The target is a Roadblock/LAMTOR2 domain-containing protein from Rhodobacterales.

Target sequence: MSIVEKLDSLRAAAPGCSLAAFGDLNTRLVLRTSAARPWPQERLDELCMQAARCFASADSPGVAEHFLEEGARIDQAILLEPSEVRLFLRAPEEESDLLCVVCHSVGDFERVERLARDTVRIL

Starting minibinder sequence: QEITFILILRTPSGDTYIIYNGKHIQIRNPDYFSEEDEEALEAIIKELGSHGIMRKILRRLLRRLRRRRRRAEGDEEEEEEEEEEEEEEED

This is the structural model for those sequences.
């Protein structure tokens, strides 16, 4: 399956999610998308930058100390906003590989999380 | 509330850190959900009022953490009844 086909499958299994995107945290670029309506590139760039900022929050002193005991690499950030949830996942084998999922409605967010995690492993 | 958001950071093992309005909630063991963590999460949910998807996701997280605690105590089978909440009271 192509990357776009894998993103399409994720959205098909998660009908409240309007965008699934594969990107690179180092370059801050979204490389492939699956969307209900096309997103302008500027909006995709903002999404990728937002993901980077969310993961950078882990470097703040209190948060970093919390995760140090795990020897831990934060691989998931969830940004909850009044009208949508944004799920950001880093690939386990390539830290710069990023999956973004944007949902306006979720019946079972835990299921969406599991689907997204399975997807990012095979991108 | 134009810039209100909640950030949840997680590791593959499920170690969790929640940030909201300068409040920090650390959930290190989801199978043993402490009363302190429960009270903190309940306070956030109360503060959100009728913020649709944010409140829905946090209420589901709280319900899941309570269910995991009950299962760790050797009780109840899984029963999944989804409460449906629509977005309400928008400006």
């Amino acid at each position: 399956m192509s990357i776009v086909e894998k993103l399409d499958s994720l959205r098909a299994a998660a009908p409240g999610c309007s965008l699934a995107a594969f990107g690179d945290l180092n370059t801050r670029l979204v490389l492939r998308t699956s969307a209900a309506r096309p997103w302008p590139q500027e909006r995709l760039d903002e999404l990728c930058m937002q993901a980077a900022r969310c993961f950078a929050s882990a470097d703040s002193p209190g948060v970093a100390e919390h995760f140090l005991e795990e020897g831990a690499r934060i691989d998931q950030a969830i940004l909850l906003e009044p009208s949508e949830v944004r799920l950001f996942l880093r690939a386990p084998e390539e830290e710069s590989d990023l999956l973004c999922v944007v949902c306006h409605s979720v019946g079972d967010f835990e299921r969406v999380e599991r689907l997204a995690r399975d997807t990012v492993r095979i991108l | 509330q134009e810039i209100t958001f909640i950030l949840i950071l997680r590791t593959p093992s499920g170690d969790t850190y929640i940030i909201y309005n300068g409040k920090h909630i650390q959930i290190r063991n989801p199978d043993y959900f402490s009363e302190e963590d429960e009270e903190a999460l309940e306070a956030i949910i109360k503060e959100l009022g009728s913020h649709g998807i944010m409140r829905k996701i946090l209420r589901r997280l709280l319900r899941r953490l309570r269910r995991r605690r009950r299962r760790a105590e050797g009780d109840e089978e899984e029963e999944e009844e989804e409460e449906e909440e629509e977005e309400e009271e928008e400006d």

All structures and outcomes here are computed predictions for the binding interface, not measurements.

## Step 1: Ile57 to Phe

If the binder's Ile57 is changed to Phe, it is predicted to bind better, and this becomes the working design. From the binder's second helix, the ring keeps isoleucine's contacts with target Leu80, Val85, Val106 and Phe109 and also reaches Ile78. Binder Arg60 gains hydrogen bonds to the target backbone at Val106 and Gly107, so the benefit may reflect local rearrangement as much as the ring itself.

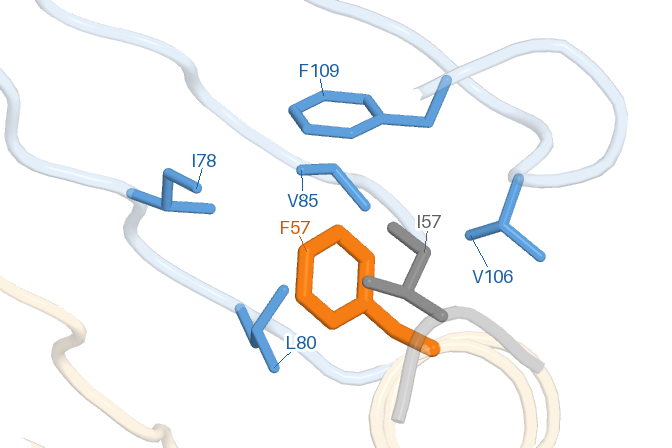
Binder Ile57 to Phe, with the old side chain gray, the new one orange, and target Ile78, Leu80, Val85, Val106 and Phe109 blue. Throughout, dashed lines are the polar contacts of just the one model drawn; the discussion ignores those that don't recur across predictions.

## Step 2: Lys56 to Glu

With Lys56 to Glu, modelled binding holds steady, so Lys56 stays. Either side chain rests against target Val106, suggesting that charge matters little at this helix position. Binder Arg60 loses its hydrogen bonds to the target backbone without evident cost.

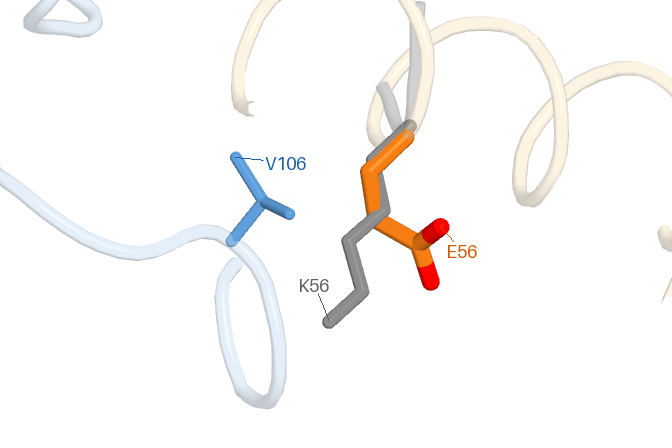
Binder Lys56 to Glu beside target Val106.

## Step 3: Arg28 to Glu, Phe57 to Leu

Computed against the working design, Arg28 to Glu with Phe57 to Leu is strongly negative for binding, and both are dropped. Arg28, in a binder loop, forms salt bridges with target Glu69 and Glu70; glutamate loses them and lies against target His66. Leucine no longer reaches target Ile78. Placing an acid near an acidic patch is a plausible cause, but the changes are not tested separately.

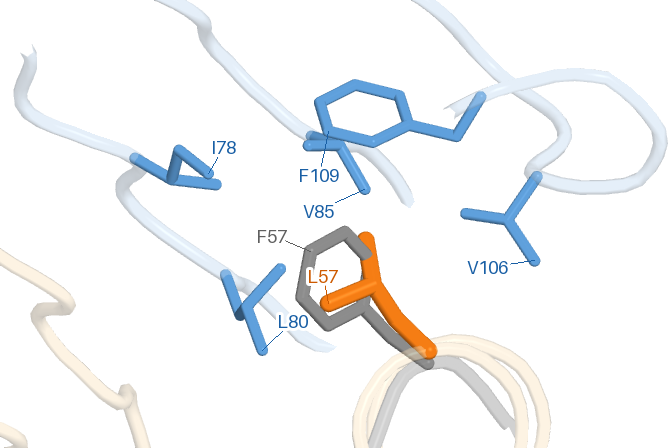
Binder Phe57 to Leu among target Ile78, Leu80, Val85, Val106 and Phe109.

## Step 4: Arg10 to Ser, Asp15 to Gln, Gln26 to Arg

According to the model, Arg10 to Ser, Asp15 to Gln and Gln26 to Arg together likely enhance binding, and all are carried forward. On the binder's first strand, Ser10 keeps the backbone hydrogen bonds to target Asp75 and Gln76, giving up a salt bridge with Glu113 but removing a positive charge near Arg117. On the second, Gln15 removes a negative charge beside target Glu70. On the third, Arg26 trades a hydrogen bond to target His66 for contact with Phe67. Relief of charge repulsion may explain the gain, though no single change can be credited.

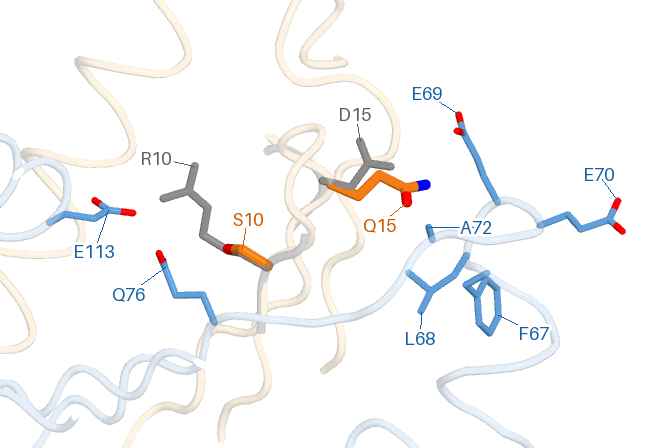
Binder Arg10 to Ser and Asp15 to Gln, with target Phe67, Glu70, Gln76 and Glu113.

## Step 5: Gln15 to Ala, Arg64 to Met, Glu85 to Asn

Given Gln15 to Ala, Arg64 to Met and Glu85 to Asn, the binder is expected to bind no differently, and none is kept. Ala15 sits against target Phe67 and Glu70, Met64 loses the salt bridges to target Glu110 and Glu113, and Asn85, in the third helix, makes no lasting contact. A salt bridge gained between binder Arg28 and target Glu69 may offset the losses.

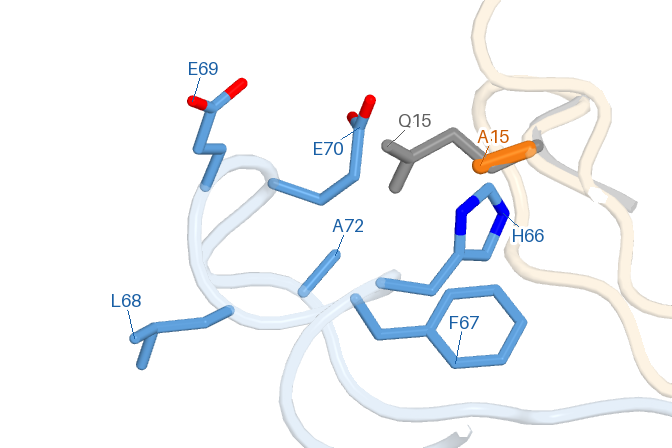
Binder Gln15 to Ala near target His66, Phe67 and Glu70.

## Step 6: Gln15 to Met, Phe57 to Leu, Arg60 to Gln

With Gln15 to Met, Phe57 to Leu and Arg60 to Gln, predicted binding stays level, and the working design stands. Met15 lies along target His66, Phe67, Glu70 and Ala72, while Leu57 loses target Ile78 and Val106. Gln60 still bonds to the target backbone but lacks the salt bridge to Glu110. Leucine's tolerance here points toward Arg28 to Glu as the main liability in step 3.

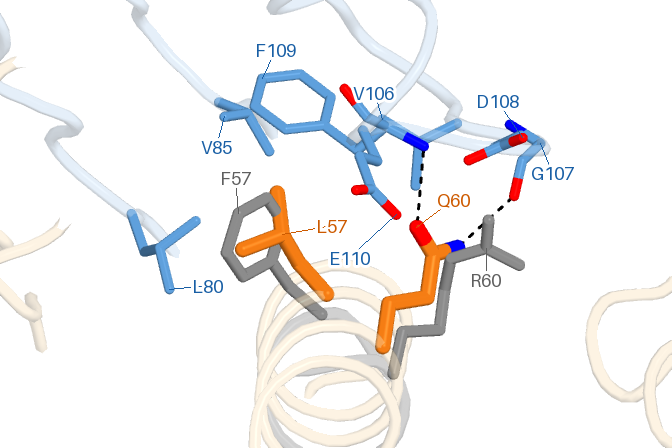
Binder Phe57 to Leu and Arg60 to Gln, with target Leu80, Val85, Gly107, Phe109 and Glu110.

## Step 7: Thr11 to Ser

The computed outcome of Thr11 to Ser is flat for binding, so Thr11 stays. Without its methyl group, this first-strand residue shifts from target Arg73 and Ile74 to Phe67, and binder Thr16 gains a backbone hydrogen bond to target His66. The exchange appears roughly even.

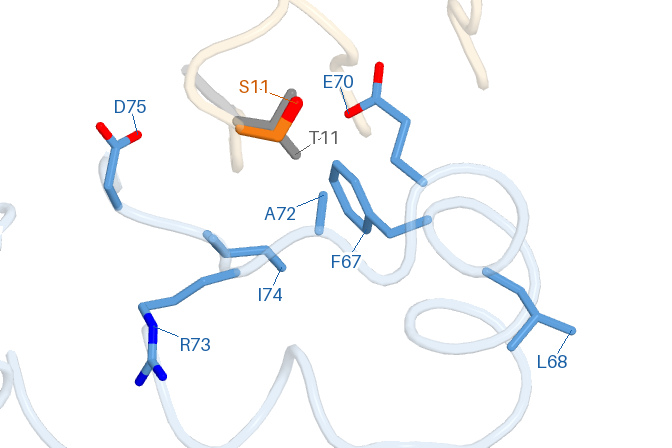
Binder Thr11 to Ser near target Phe67, Arg73 and Ile74.

## Step 8: Pro12 to Ala, Arg26 to Tyr, Arg64 to Lys

The model suggests that Pro12 to Ala, Arg26 to Tyr and Arg64 to Lys have no net effect on binding, and they are set aside. Tyr26 lies against target His66 and Phe67 and hydrogen-bonds to the His66 backbone. Possibly cancelling this, loop residue Ala12 only grazes target Asp75, and Lys64 loses the salt bridges to target Glu110 and Glu113.

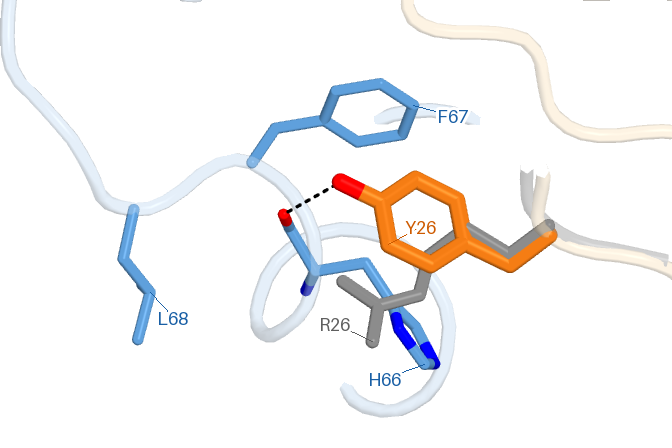
Binder Arg26 to Tyr beside target His66, Phe67 and Leu68.

## Step 9: Phe57 to Ile

If Phe57 is returned to Ile, the binder is predicted to bind about as well, and Phe57 remains. Isoleucine loses target Ile78 but holds the rest of the hydrophobic patch. The ring's advantage in step 1 thus seems to depend on the surrounding sequence; the contacts do not explain why.

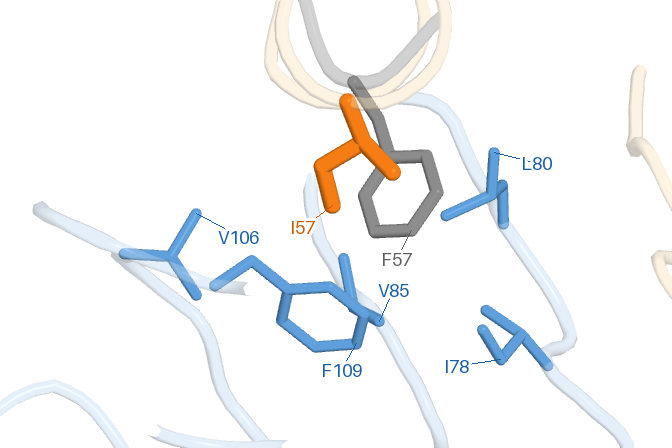
Binder Phe57 to Ile among target Ile78, Leu80, Val85, Val106 and Phe109.

## Step 10: Glu86 to Met

Trying Glu86 to Met leaves modelled binding steady, and the change is not kept. This third-helix glutamate only brushes target Gly107 and methionine finds no stable partner, so there is probably little to gain or lose.

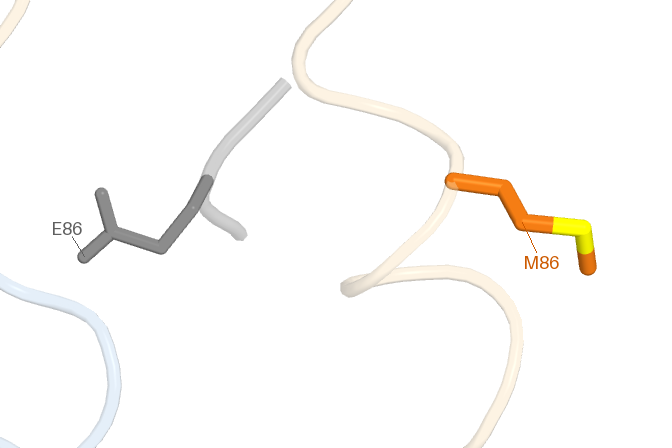
Binder Glu86 to Met, with the old binder laid onto the new pose and no target residue near enough to draw.

## Step 11: Phe57 to Tyr

Against the working design, Phe57 to Tyr computes as neutral for binding, so Phe57 stays. Tyrosine keeps the ring's hydrophobic contacts and adds a hydrogen bond to target Glu113, while binder Arg60 loses its bond to target Gly107. One polar contact may simply replace another.

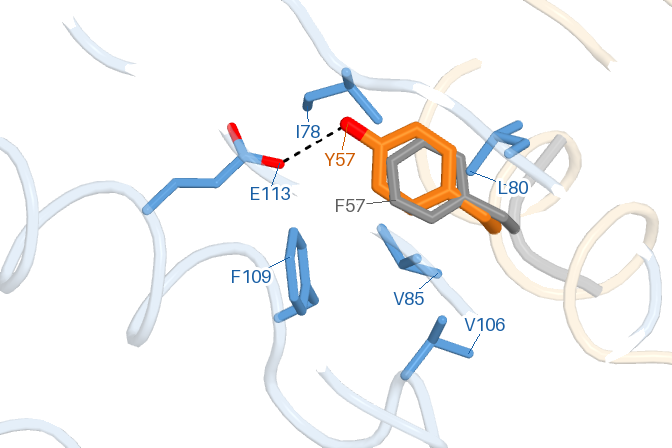
Binder Phe57 to Tyr with target Ile78, Leu80, Phe109 and Glu113.

## Step 12: Ile53 to Tyr

By the model's account, Ile53 to Tyr likely has no effect on binding, and it is not adopted. Isoleucine, in the second helix, touches target Ser83, Glu84 and His104. Tyrosine also reaches target Leu80, Pro82, Ser105 and Val106 and hydrogen-bonds to the backbone of Val85 and Cys103. Lost contacts, binder Ile8 with target Leu80 and binder Arg60 with target Gly107, may counter this wider reach.

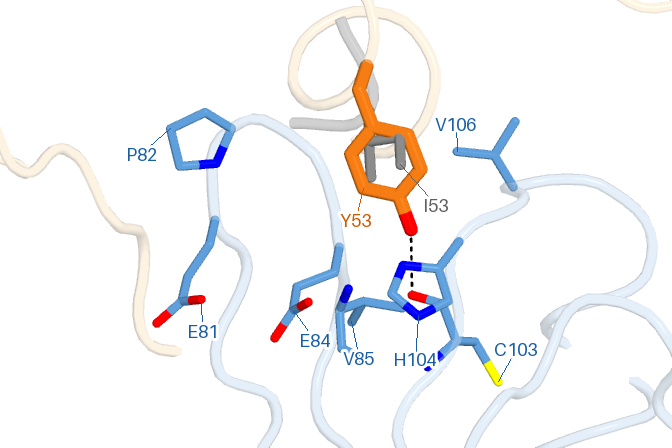
Binder Ile53 to Tyr with target Pro82, Glu84, Val85, Cys103 and His104.

## Step 13: Met54 to Ile

Given Met54 to Ile, the binder is expected to bind much the same, and Met54 remains. Both side chains meet target Leu80, Glu81 and Pro82 from the second helix, so either hydrophobic shape seems to serve.

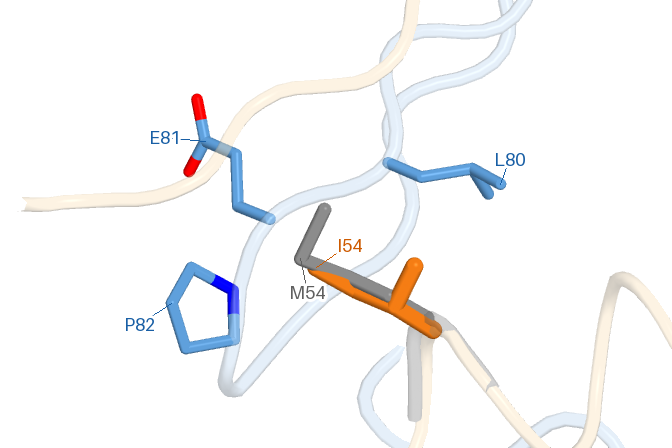
Binder Met54 to Ile against target Leu80, Glu81 and Pro82.

## Step 14: Ile6 to Val, Ile53 to Leu

With Ile6 to Val and Ile53 to Leu, predicted binding rises, and both join the working design. Val6 preserves the first strand's backbone pairing and contact with target Leu80. Leu53 leaves target His104 but adds Pro82, Val85, Ser105 and Val106, and binder His51 now meets target Pro82. Leucine may fit better between these target loops, although its effect is not isolated from valine's.

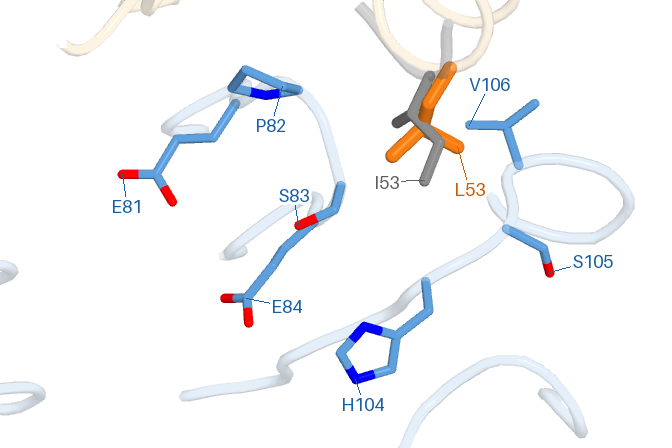
Binder Ile53 to Leu with target Pro82, Ser83, Glu84, His104, Ser105 and Val106.

## Step 15: Lys56 to Glu, Arg60 to Met

The computed result of Lys56 to Glu with Arg60 to Met is flat for binding, and neither is kept. Glu56 still touches target Val106. Met60 replaces hydrogen bonds to the target backbone with nonpolar contact along Val106, Phe109 and Glu110, apparently a fair trade.

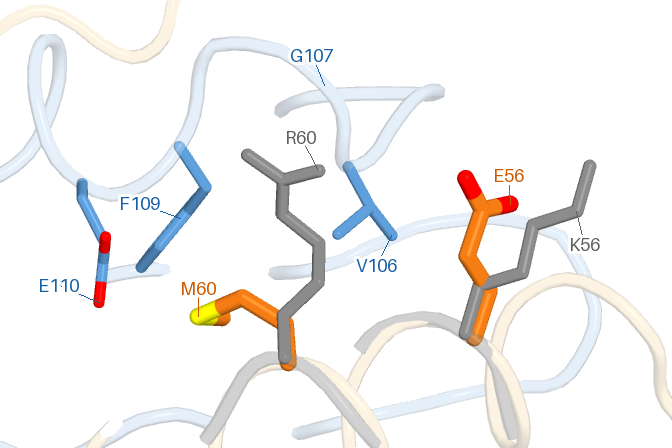
Binder Arg60 to Met and Lys56 to Glu near target Val106, Gly107, Phe109 and Glu110.

## Step 16: Tyr17 to Glu, Arg64 to Leu

The model indicates that Tyr17 to Glu with Arg64 to Leu likely leaves binding unchanged, so the working design stands. On the second strand, Glu17 keeps target Phe67 but loses Val63 and His66. Leu64 stays against target Glu110 without the salt bridge to Glu113. The contacts do not explain why these losses are tolerated.

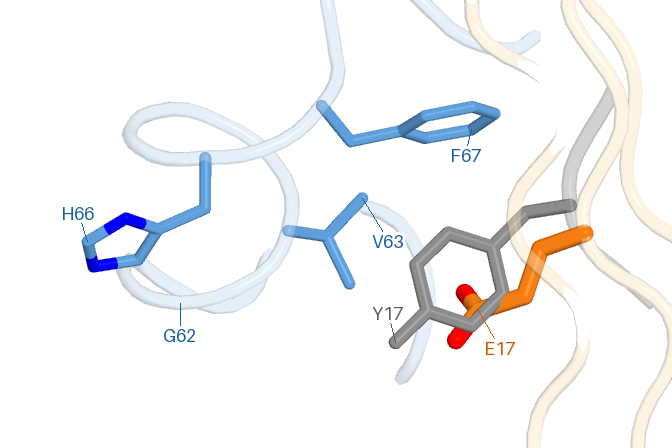
Binder Tyr17 to Glu near target Gly62, Val63, His66 and Phe67.

## The resulting design

The best design combines steps 1, 4 and 14. It has a confidently modelled interface and is predicted to bind far better than the start.

Final sequence: QEITFVLILSTPSGQTYIIYNGKHIRIRNPDYFSEEDEEALEAIIKELGSHGLMRKFLRRLLRRLRRRRRRAEGDEEEEEEEEEEEEEEED

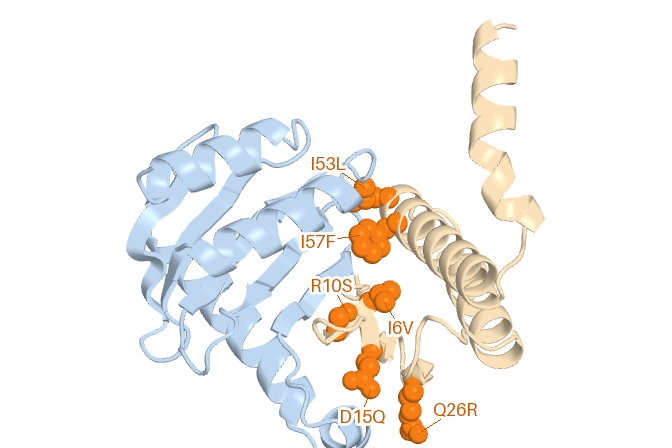
The final complex, with the target pale blue, the binder pale orange and side chains that differ from the start as orange spheres.

## What the predictions favor

The predictions favor a binder strand whose positions 6, 8 and 10 pair through the backbone with target Leu80, Ile78, and Asp75 and Gln76. Beside it, hydrophobic helix residues at binder positions 53, 54, 57 and 58 cover the target patch around Leu80, Val85, Val106 and Phe109. Leu53 is favored together with Val6. Position 57 suits a large hydrophobic side chain, with Phe matched by Tyr or Ile in a later background.

Near the target's acidic Glu69 and Glu70, the favored binder has Arg28 and an uncharged residue at 15, accompanied by Ser10 and Arg26. Like charges across the interface appear best avoided, especially an acid at binder position 28. Binder positions 56, 60 and 64 tolerate varied side chains, and neither extra hydrogen bonds from tyrosine nor the third-helix changes tried bring a predicted gain.